# Fitting a Three-Helix Binder to a Greasy, Charged Groove

How does a small protein hold a surface that is greasy in one spot and charged in the next? The target, stage V sporulation protein S from Nonomuraea (perhaps one domain of it), poses that problem. Its aromatic and aliphatic side chains want nonpolar partners, while nearby acids and bases want opposite charges. Every structure and outcome here is computed, not measured; whether any design binds is unknown.

Target sequence: MQGLFVIYQKNSRRSYSGFTYLKMNLEQEFHMSEVANETVLRVSASSNASATAAAVAHAVYEGKKVSLRAIGAGAVNQAVKALAIAQSFVGSRGYSLTCRPGFATVPMPEQDVTAIVLHVIVDN

Starting binder, 66 residues: MSEEWKAKFEGMSARELLSTALDGFLIVEMAENGDKDFAGNMSDEQFDRTFDFAQAFLDEYARRNQ

Folding the sequences together gives this model.
Amino acid sequence: MQGLFVIYQKNSRRSYSGFTYLKMNLEQEFHMSEVANETVLRVSASSNASATAAAVAHAVYEGKKVSLRAIGAGAVNQAVKALAIAQSFVGSRGYSLTCRPGFATVPMPEQDVTAIVLHVIVDN
Amino acid sequence: MSEEWKAKFEGMSARELLSTALDGFLIVEMAENGDKDFAGNMSDEQFDRTFDFAQAFLDEYARRNQ
């Protein structure tokens, strides 16, 4: 937990080379603080769809609710791809996946941004 | 600036604070990677304000978990 609370010193945009490490640690902290049976996966346009799909499948196998949270069209595309790939992972175990799309408001200093949230539904 | 954000902290759970921080850090990562889907190009000033915003929520999260 201490690594997640270290004040991250910002510099020019080109000097944020440690940002991926910070984000990874904070995502782990968020997952450790999750309410039982829920998982939230944040997706960007640069996310690996197969890796995201594996995380979805893992959550499904654990009986957890899972949602994919995406800001922008590229991120939404990767999230949908991840769900399609996850279906191929879990189908062999008899799971069928659908999703319910929704919105979330992401607070910003000047104006809020809308995220798409894909709530994964596991059918038997 | 931070006084207005302090008012936003009231009524937010520790989980909501961390979620807001993570969303802000995601947005600056998208800007750093050249992702133009959500707002076009972000100026250095907008980037810094967004980063400071996310950091403020993370700091409040950390304060509550002492």

On the target, Phe19, Leu26, Phe30, Ile71 and Met108 offer nonpolar surface, while Arg42, Arg69, Glu29 and Glu110 bring charge. The binder meets them mostly with helices 2 and 3. Each step makes two edits to the best design so far, the parent. Edited residues are always the binder's; the residues they touch are the target's.

## 1. Arginine 49 to glutamine, glutamine 55 to tyrosine

What if arginine 49, salt-bridged to Glu110 from helix 3, becomes glutamine, and glutamine 55, on the same helix and just grazing Ile7 and Tyr8, becomes tyrosine?

The predicted effect is close to neutral, so the parent stays. Gln49 trades its salt bridge for contact with Pro109. Tyr55 lies against Tyr8 and Gln9 and hydrogen-bonds to their backbone. Perhaps the lost charge pair and the new contacts offset each other.

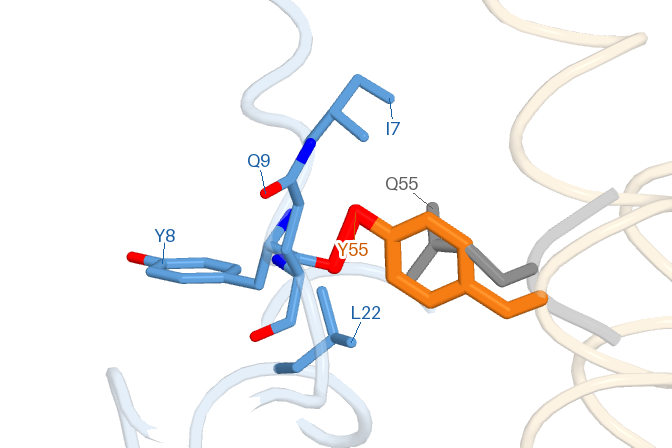
Close-up of glutamine 55 to tyrosine (old side chain gray, new one orange) near the target's Ile7, Tyr8, Gln9 and Leu22 (blue). Throughout, dashed lines are the polar contacts of just the one model drawn; the text counts only contacts that most of the models share.

## 2. Valine 28 to isoleucine, phenylalanine 38 to tyrosine

Valine 28, on helix 2, touches Phe19; phenylalanine 38, in the loop after that helix, touches Ile71. What do isoleucine and tyrosine do in their places?

The modelled interaction gets stronger, and both edits join the parent. Ile28 stays on Phe19, while Tyr38 keeps Ile71 and adds Val113. That wider nonpolar contact may help, though the two edits can't be separated.

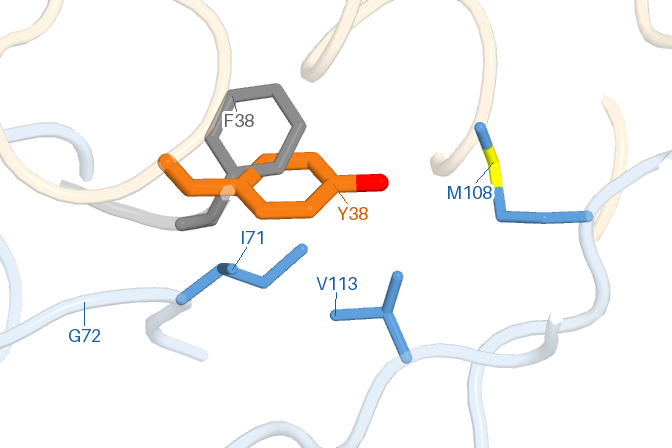
Close-up of phenylalanine 38 to tyrosine, with the target's Ile71, Gly72, Met108 and Val113.

## 3. Leucine 26 to tyrosine, alanine 62 to glutamate

Can leucine 26, on helix 2 against Arg42, give way to tyrosine while alanine 62, on helix 3 and hardly in reach of Phe5, becomes glutamate?

The predicted effect is negative, and the parent is unchanged. Yet Tyr26 touches Lys23, Glu27, Arg42 and Ser44, with a hydrogen bond to Glu27, and Glu62 rests on Phe5. The added contacts don't explain the loss.

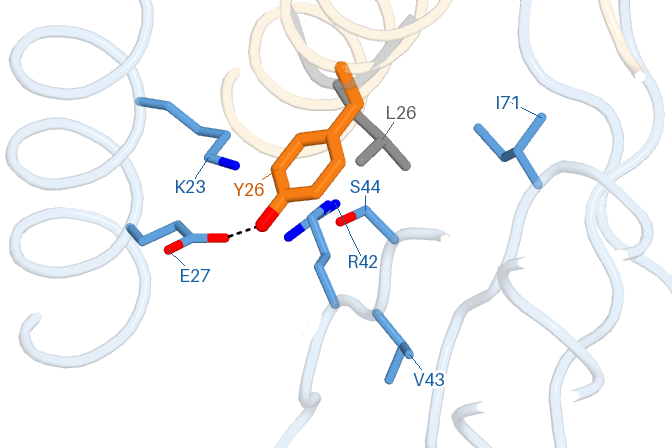
Close-up of leucine 26 to tyrosine, with the target's Lys23, Glu27, Arg42, Val43, Ser44 and Ile71.

## 4. Serine 19 to aspartate, phenylalanine 51 to glutamate

Serine 19, on helix 2, touches Phe30 and hydrogen-bonds to Arg42 through both backbone and side chain. Phenylalanine 51, on helix 3, covers Tyr8, Lys10 and Tyr16. What if both become acids?

The modelled interaction gets weaker, so neither edit is kept. Asp19 does form a salt bridge with Arg42, but Glu51 makes only glancing contacts, and the binder shifts in its pose. The new charge pair probably doesn't repay the lost aromatic packing.

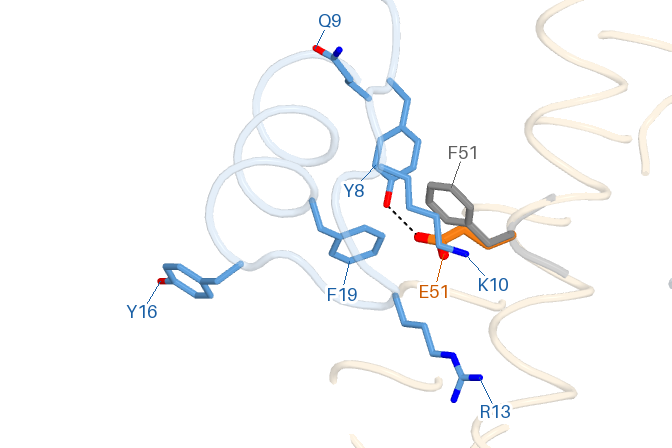
Close-up of phenylalanine 51 to glutamate, with the target's Tyr8, Gln9, Lys10, Arg13, Tyr16 and Phe19.

## 5. Threonine 20 to valine, alanine 62 to serine

What happens when threonine 20, which sits on Pro107 from helix 2, becomes valine, and alanine 62, at the edge near Phe5, becomes serine?

The predicted effect is positive, and the parent takes on both edits. Val20 keeps its place on Pro107; Ser62 has no lasting contact. Valine, lacking threonine's hydroxyl, may simply suit a nonpolar proline better.

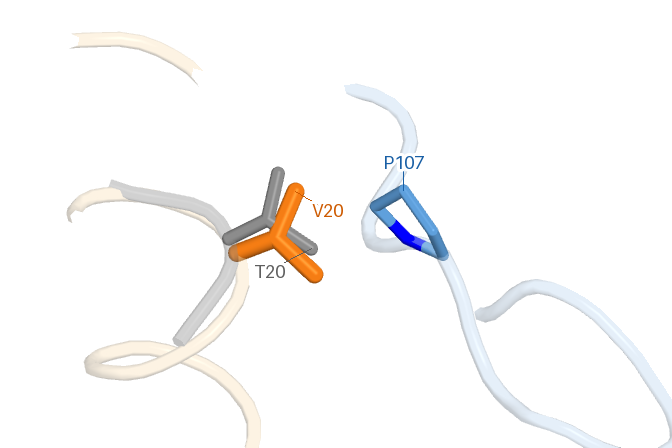
Close-up of threonine 20 to valine, with the target's Pro107.

## 6. Isoleucine 28 to phenylalanine, phenylalanine 47 to leucine

Is there room for phenylalanine in place of isoleucine 28, against Phe19, if phenylalanine 47, on helix 3 against Arg13, shrinks to leucine?

The modelled interaction gets weaker, and the parent stands. Phe28 still meets Phe19, but Leu47 finds no steady partner. Elsewhere, binder Arg15 loses its salt bridge with Glu34, and the backbone of Ser19 lets go of Arg42. The bulkier Phe28 may be crowding the fit.

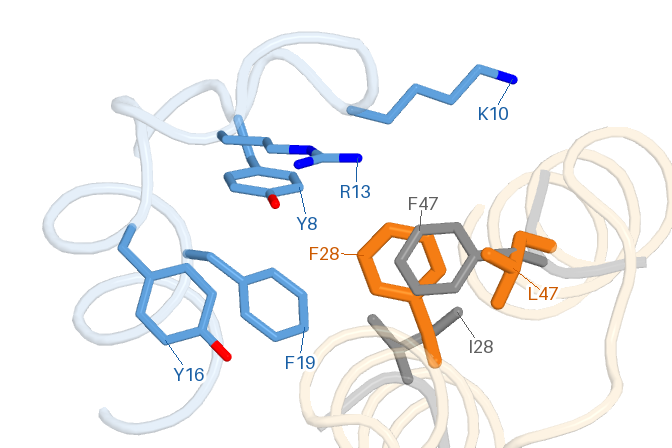
Close-up of isoleucine 28 to phenylalanine and phenylalanine 47 to leucine, with the target's Tyr8, Lys10, Arg13, Tyr16 and Phe19.

## 7. Methionine 42 to isoleucine, phenylalanine 47 to histidine

Methionine 42, in the loop before helix 3, grazes Arg13, and phenylalanine 47 rests on that same arginine. How do isoleucine and histidine fare there?

The predicted effect is strongly negative; the parent is kept. Ile42 touches nothing steadily and His47 only brushes Arg14. Polar histidine is probably a poor stand-in for phenylalanine beside these basic residues. Binder Asn33 also loses its hydrogen bond to Ser46.

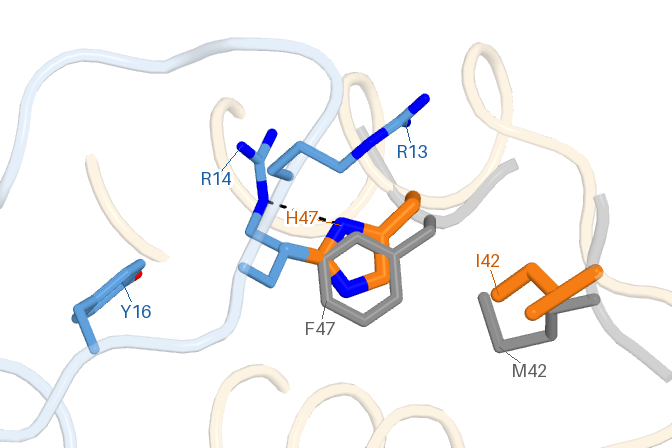
Close-up of phenylalanine 47 to histidine and methionine 42 to isoleucine, with the target's Arg13, Arg14 and Tyr16.

## 8. Alanine 31 to aspartate, glutamate 32 to leucine

Near the end of helix 2, alanine 31 lies at the fringe of Arg13, and glutamate 32 at the fringe of Arg13 and Tyr16. Would aspartate and leucine use that space better?

The predicted effect is negative, so the parent remains. Asp31 gains a salt bridge with Arg13, and Leu32 covers Arg13 and Tyr16. However, the Arg15–Glu34 salt bridge and the Asn33–Ser46 hydrogen bond disappear, which may outweigh the local gains.

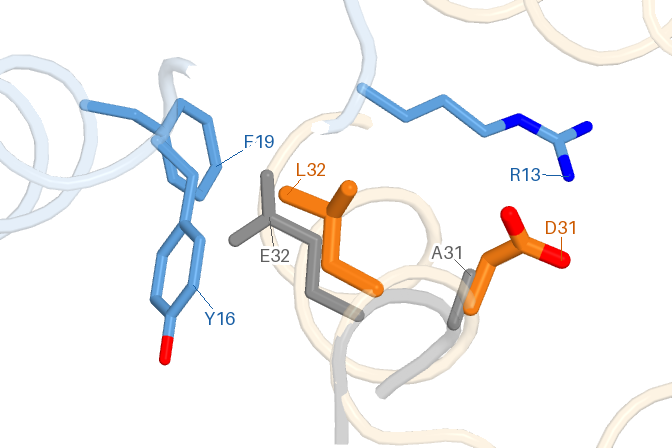
Close-up of glutamate 32 to leucine and alanine 31 to aspartate, with the target's Arg13, Tyr16 and Phe19.

## 9. Phenylalanine 47 to leucine, aspartate 48 to glutamate

What if phenylalanine 47, against Arg13, becomes leucine while its neighbor aspartate 48, against Lys10, becomes the longer glutamate?

The modelled interaction gets stronger, and both edits enter the parent. Leu47 grazes Tyr8, Glu48 rests on it, and binder Met30 gains Ser44. These modest changes explain little, but they show that leucine 47 can be tolerated, at least beside Glu48.

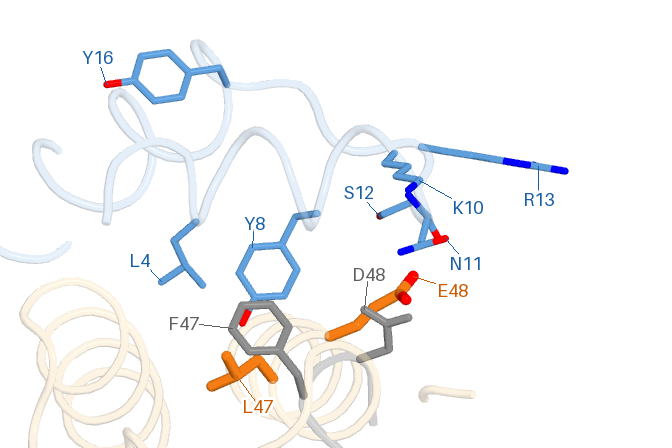
Close-up of aspartate 48 to glutamate and phenylalanine 47 to leucine, with the target's Leu4, Tyr8, Lys10, Asn11, Ser12, Arg13 and Tyr16.

## 10. Glutamate 32 to phenylalanine, asparagine 33 to glycine

Glutamate 32 has no steady partner in this parent, whereas asparagine 33 hydrogen-bonds to Ser46. What follows if they become phenylalanine and glycine?

The modelled interaction gets much weaker, and the parent doesn't change. Neither new residue makes a steady contact, and binder Met30, Asp37 and Tyr38 each lose one. Glycine has no side chain to replace asparagine's hydrogen bond, a likely part of the cost.

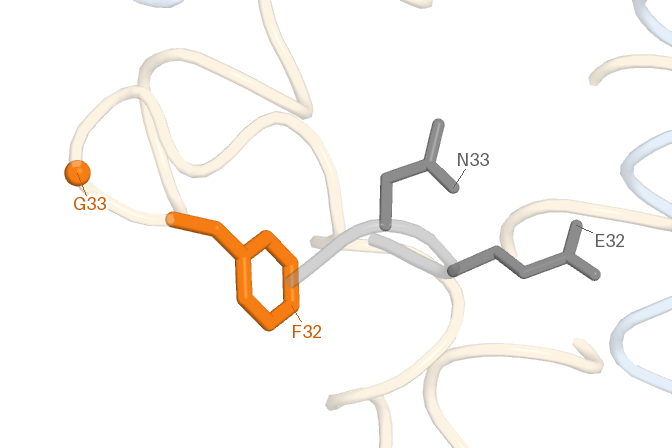
Close-up of glutamate 32 to phenylalanine and asparagine 33 to glycine, the old binder laid onto the new pose, with no target residue close enough to be drawn.

## 11. Leucine 18 to isoleucine, methionine 30 to tyrosine

Does shape matter on helix 2, where leucine 18 touches Glu29 and Phe30, and methionine 30 touches Ser44 and Ile71? The edits are isoleucine at 18 and tyrosine at 30.

The predicted effect is strongly negative, leaving the parent as it was. Ile18 keeps only Phe30, and Tyr30 has no steady contact at all. Rigid, bulky tyrosine may not fit where flexible methionine did.

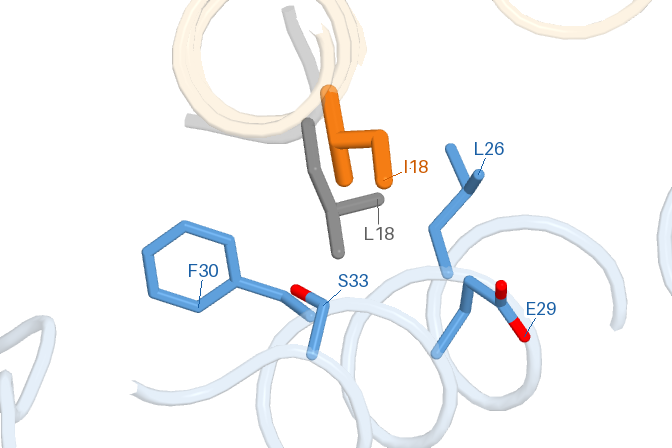
Close-up of leucine 18 to isoleucine, with the target's Leu26, Glu29, Phe30 and Ser33.

## 12. Leucine 26 to glutamate, isoleucine 28 to methionine

Could glutamate replace leucine 26, beside Arg42, while methionine replaces isoleucine 28, on Phe19?

The modelled interaction gets much weaker, and both edits are dropped. Glu26 pairs with Lys23 but sits close to Glu27, whose like charge probably repels it. Met28 reaches Tyr16 as well as Phe19. The pose shifts, and the backbone of Ser19 loses Arg42.

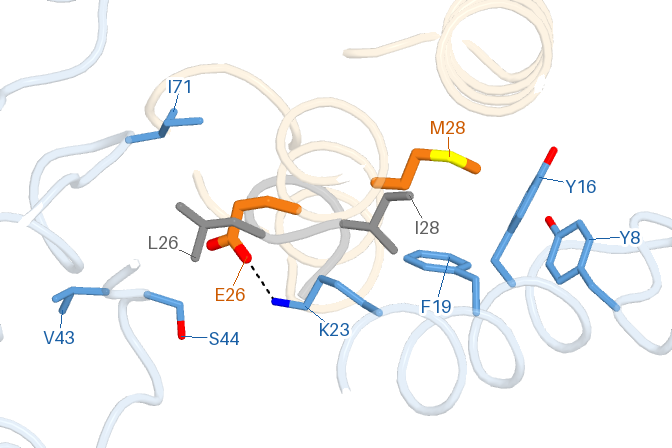
Close-up of leucine 26 to glutamate and isoleucine 28 to methionine, with the target's Tyr8, Tyr16, Phe19, Lys23, Val43, Ser44 and Ile71.

## 13. Phenylalanine 51 to leucine, phenylalanine 53 to valine

On helix 3, phenylalanine 51 meets Tyr8, and phenylalanine 53 spans Pro107, Met108 and Pro109. Can leucine and valine do the same work?

The predicted effect is strongly negative, and the parent holds. Leu51 stays on Tyr8, but Val53 keeps only Pro109, and the pose shifts. Valine is probably too small to cover the surface that phenylalanine 53 did.

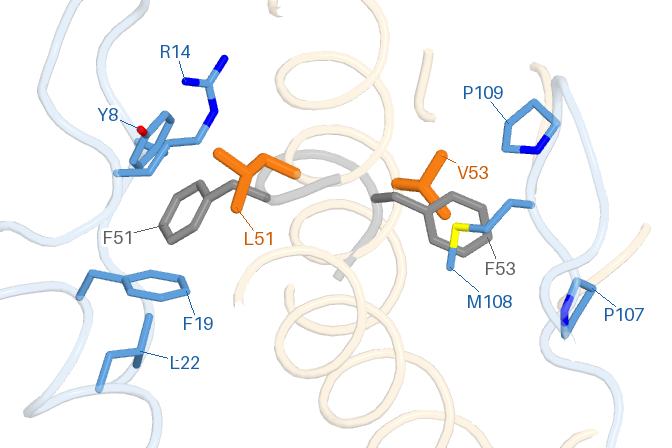
Close-up of phenylalanine 51 to leucine and phenylalanine 53 to valine, with the target's Tyr8, Arg14, Phe19, Leu22, Pro107, Met108 and Pro109.

## 14. Isoleucine 27 to methionine, leucine 47 to histidine

What if isoleucine 27, on helix 2 against Ile71 and Met108, becomes methionine, and leucine 47, grazing Tyr8, becomes histidine?

The modelled interaction gets much weaker, so the parent stays in place. Met27 keeps both partners and adds Val113; His47 has none. Binder Ser19, Leu26 and Met30 lose contacts with Arg42 and Ser44. The contacts at 27 don't account for the drop.

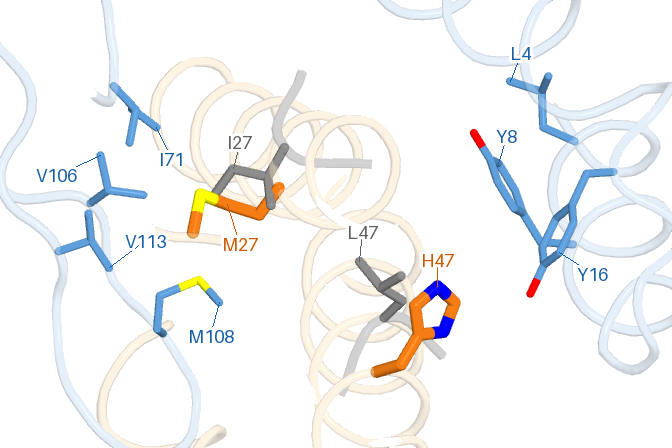
Close-up of isoleucine 27 to methionine and leucine 47 to histidine, with the target's Leu4, Tyr8, Tyr16, Ile71, Val106, Met108 and Val113.

## 15. Leucine 18 to aspartate, phenylalanine 51 to isoleucine

Leucine 18 touches Glu29 and Phe30; phenylalanine 51 touches Tyr8. What becomes of the interface with aspartate and isoleucine there?

The predicted effect is negative, and the parent carries on. Neither new side chain holds a steady contact, and the pose shifts, bringing binder Lys8 and Phe9 onto Pro107. Aspartate suits neither nonpolar Phe30 nor like-charged Glu29, a plausible reason.

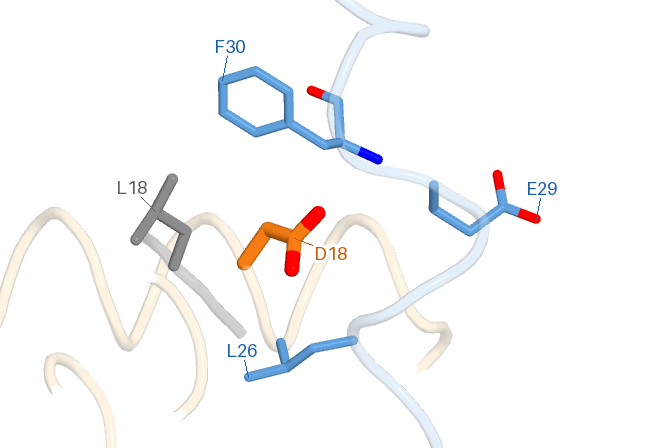
Close-up of leucine 18 to aspartate, the old binder laid onto the new pose, with the target's Leu26, Glu29 and Phe30.

## 16. Lysine 8 to methionine, arginine 49 to histidine

Do the binder's basic residues matter here? Lysine 8, on helix 1 near Met108 and Asp112, becomes methionine; arginine 49, salt-bridged to Glu110, becomes histidine.

The modelled interaction gets much weaker, and neither edit is adopted. Met8 settles on Pro107, while His49 touches Pro109 and hydrogen-bonds to Glu110. Together the edits likely weaken the positive charge facing two acids.

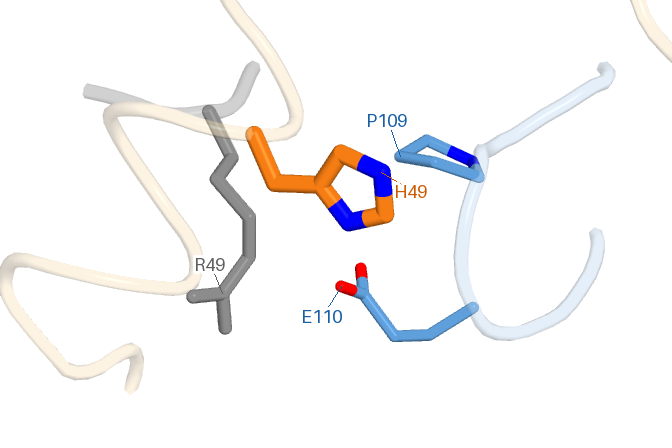
Close-up of arginine 49 to histidine, with the target's Pro109 and Glu110.

## 17. Leucine 22 to alanine, aspartate 37 to asparagine

Leucine 22, on helix 2, covers Leu26, Phe30 and Arg42. Aspartate 37, in the following loop, touches Gly72 and Ala73 and hydrogen-bonds to the backbone of Gly74. Can they be alanine and asparagine?

The predicted effect is strongly negative; the parent is retained. Ala22 reaches only Arg42, and Asn37 barely meets Ala73 and Gly74. Alanine is probably too short to cover the nonpolar patch.

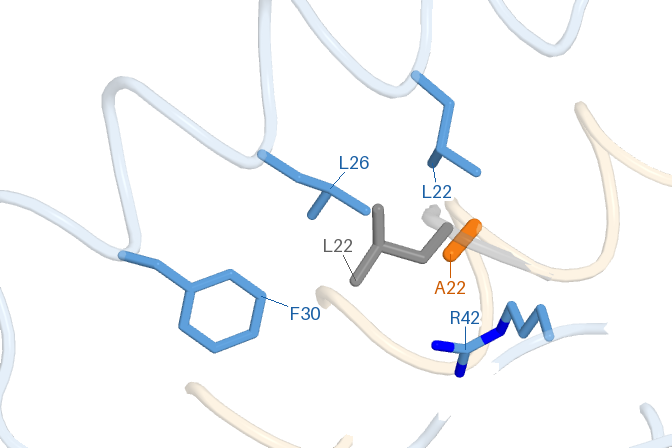
Close-up of leucine 22 to alanine, with the target's Leu22, Leu26, Phe30 and Arg42.

## 18. Glutamate 32 to aspartate, asparagine 33 to leucine

With glutamate 32 free of steady contacts and asparagine 33 hydrogen-bonded to Ser46, what do aspartate and leucine change?

The modelled interaction gets much weaker, and the parent survives intact. Asp32 touches Tyr16, but Leu33 only skims Ser46. Leucine's nonpolar side chain can't make the hydrogen bond that asparagine made, which may explain part of the drop.

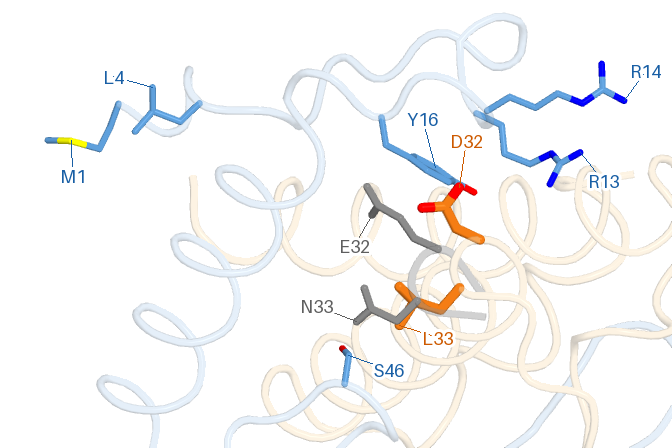
Close-up of glutamate 32 to aspartate and asparagine 33 to leucine, with the target's Met1, Leu4, Arg13, Arg14, Tyr16 and Ser46.

## 19. Phenylalanine 25 to valine, phenylalanine 51 to valine

Phenylalanine 25, on helix 2, touches Phe19, Leu22 and Leu26; phenylalanine 51, on helix 3, touches Tyr8. What if both shrink to valine?

The predicted effect is positive, and both edits pass into the parent. Val25 keeps all its partners and adds Lys23, while Val51 moves to Gly18 and Phe19. The pose shifts: binder Arg15 pairs with Glu38, and Gln46 hydrogen-bonds to Glu110. Smaller side chains may let the helices settle into this arrangement.

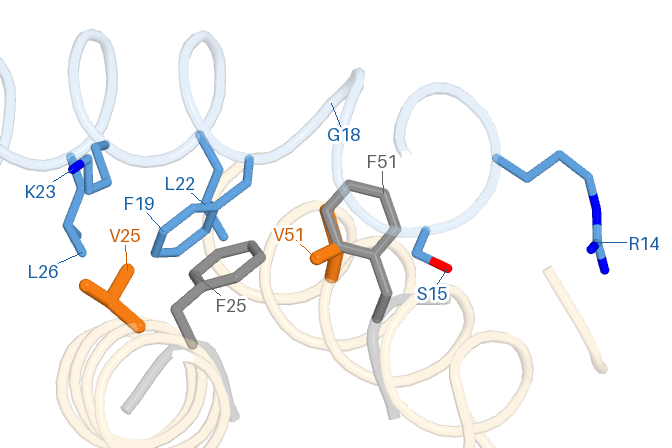
Close-up of phenylalanine 25 to valine and phenylalanine 51 to valine, with the target's Arg14, Ser15, Gly18, Phe19, Leu22, Lys23 and Leu26.

## Where does the design end up?

The last parent is the best overall, predicted to be far better than the start. It carries valine at 20, 25 and 51, isoleucine 28, tyrosine 38, leucine 47, glutamate 48 and serine 62.

Final binder: MSEEWKAKFEGMSARELLSVALDGVLIIEMAENGDKDYAGNMSDEQLERTVDFAQAFLDEYSRRNQ

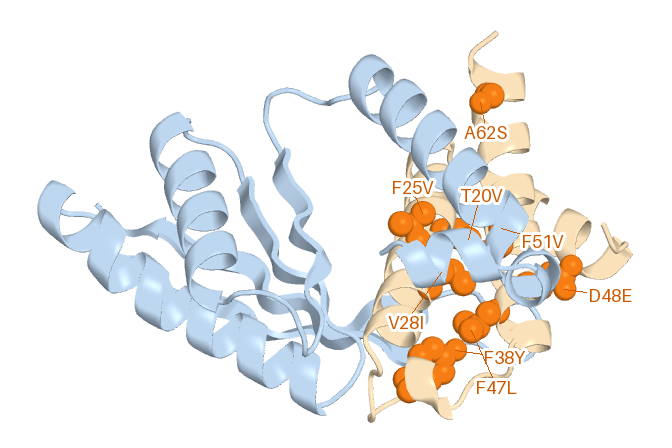
The whole final complex, target pale blue and binder pale orange, with the side chains that differ from the start as orange spheres.

## What does this target want from a binder?

The predictions favor a nonpolar face on helix 2. Leucines 18, 22 and 26 serve the region around Leu26, Phe30 and Arg42, and every replacement tried there does worse, though always beside a second edit. Valine 20 suits Pro107, and isoleucine 28 suits Phe19 in company where phenylalanine and methionine do not. Isoleucine 27, methionine 30 and tyrosine 38 serve the Ile71 side.

On helix 3, phenylalanine 53 appears worth keeping broad, over Pro107 to Pro109. Position 51 is subtler: valine succeeds alongside valine 25, while glutamate, leucine and isoleucine fail in other pairings. At 47, leucine has a mixed history, but histidine does badly twice.

Polar anchors matter too. The predictions favor serine 19 and aspartate 23 at Arg42, asparagine 33 at Ser46, and aspartate 37 at the backbone of Gly74. Arginine 49 faces Glu110, though glutamine there once proves neutral.

What to avoid, then? Acids beside Glu27 or Glu29, small residues where leucine 22 or phenylalanine 53 gives cover, and the assumption that more contacts mean better predicted binding. Because edits always came in pairs, each of these lessons is a lead to test singly.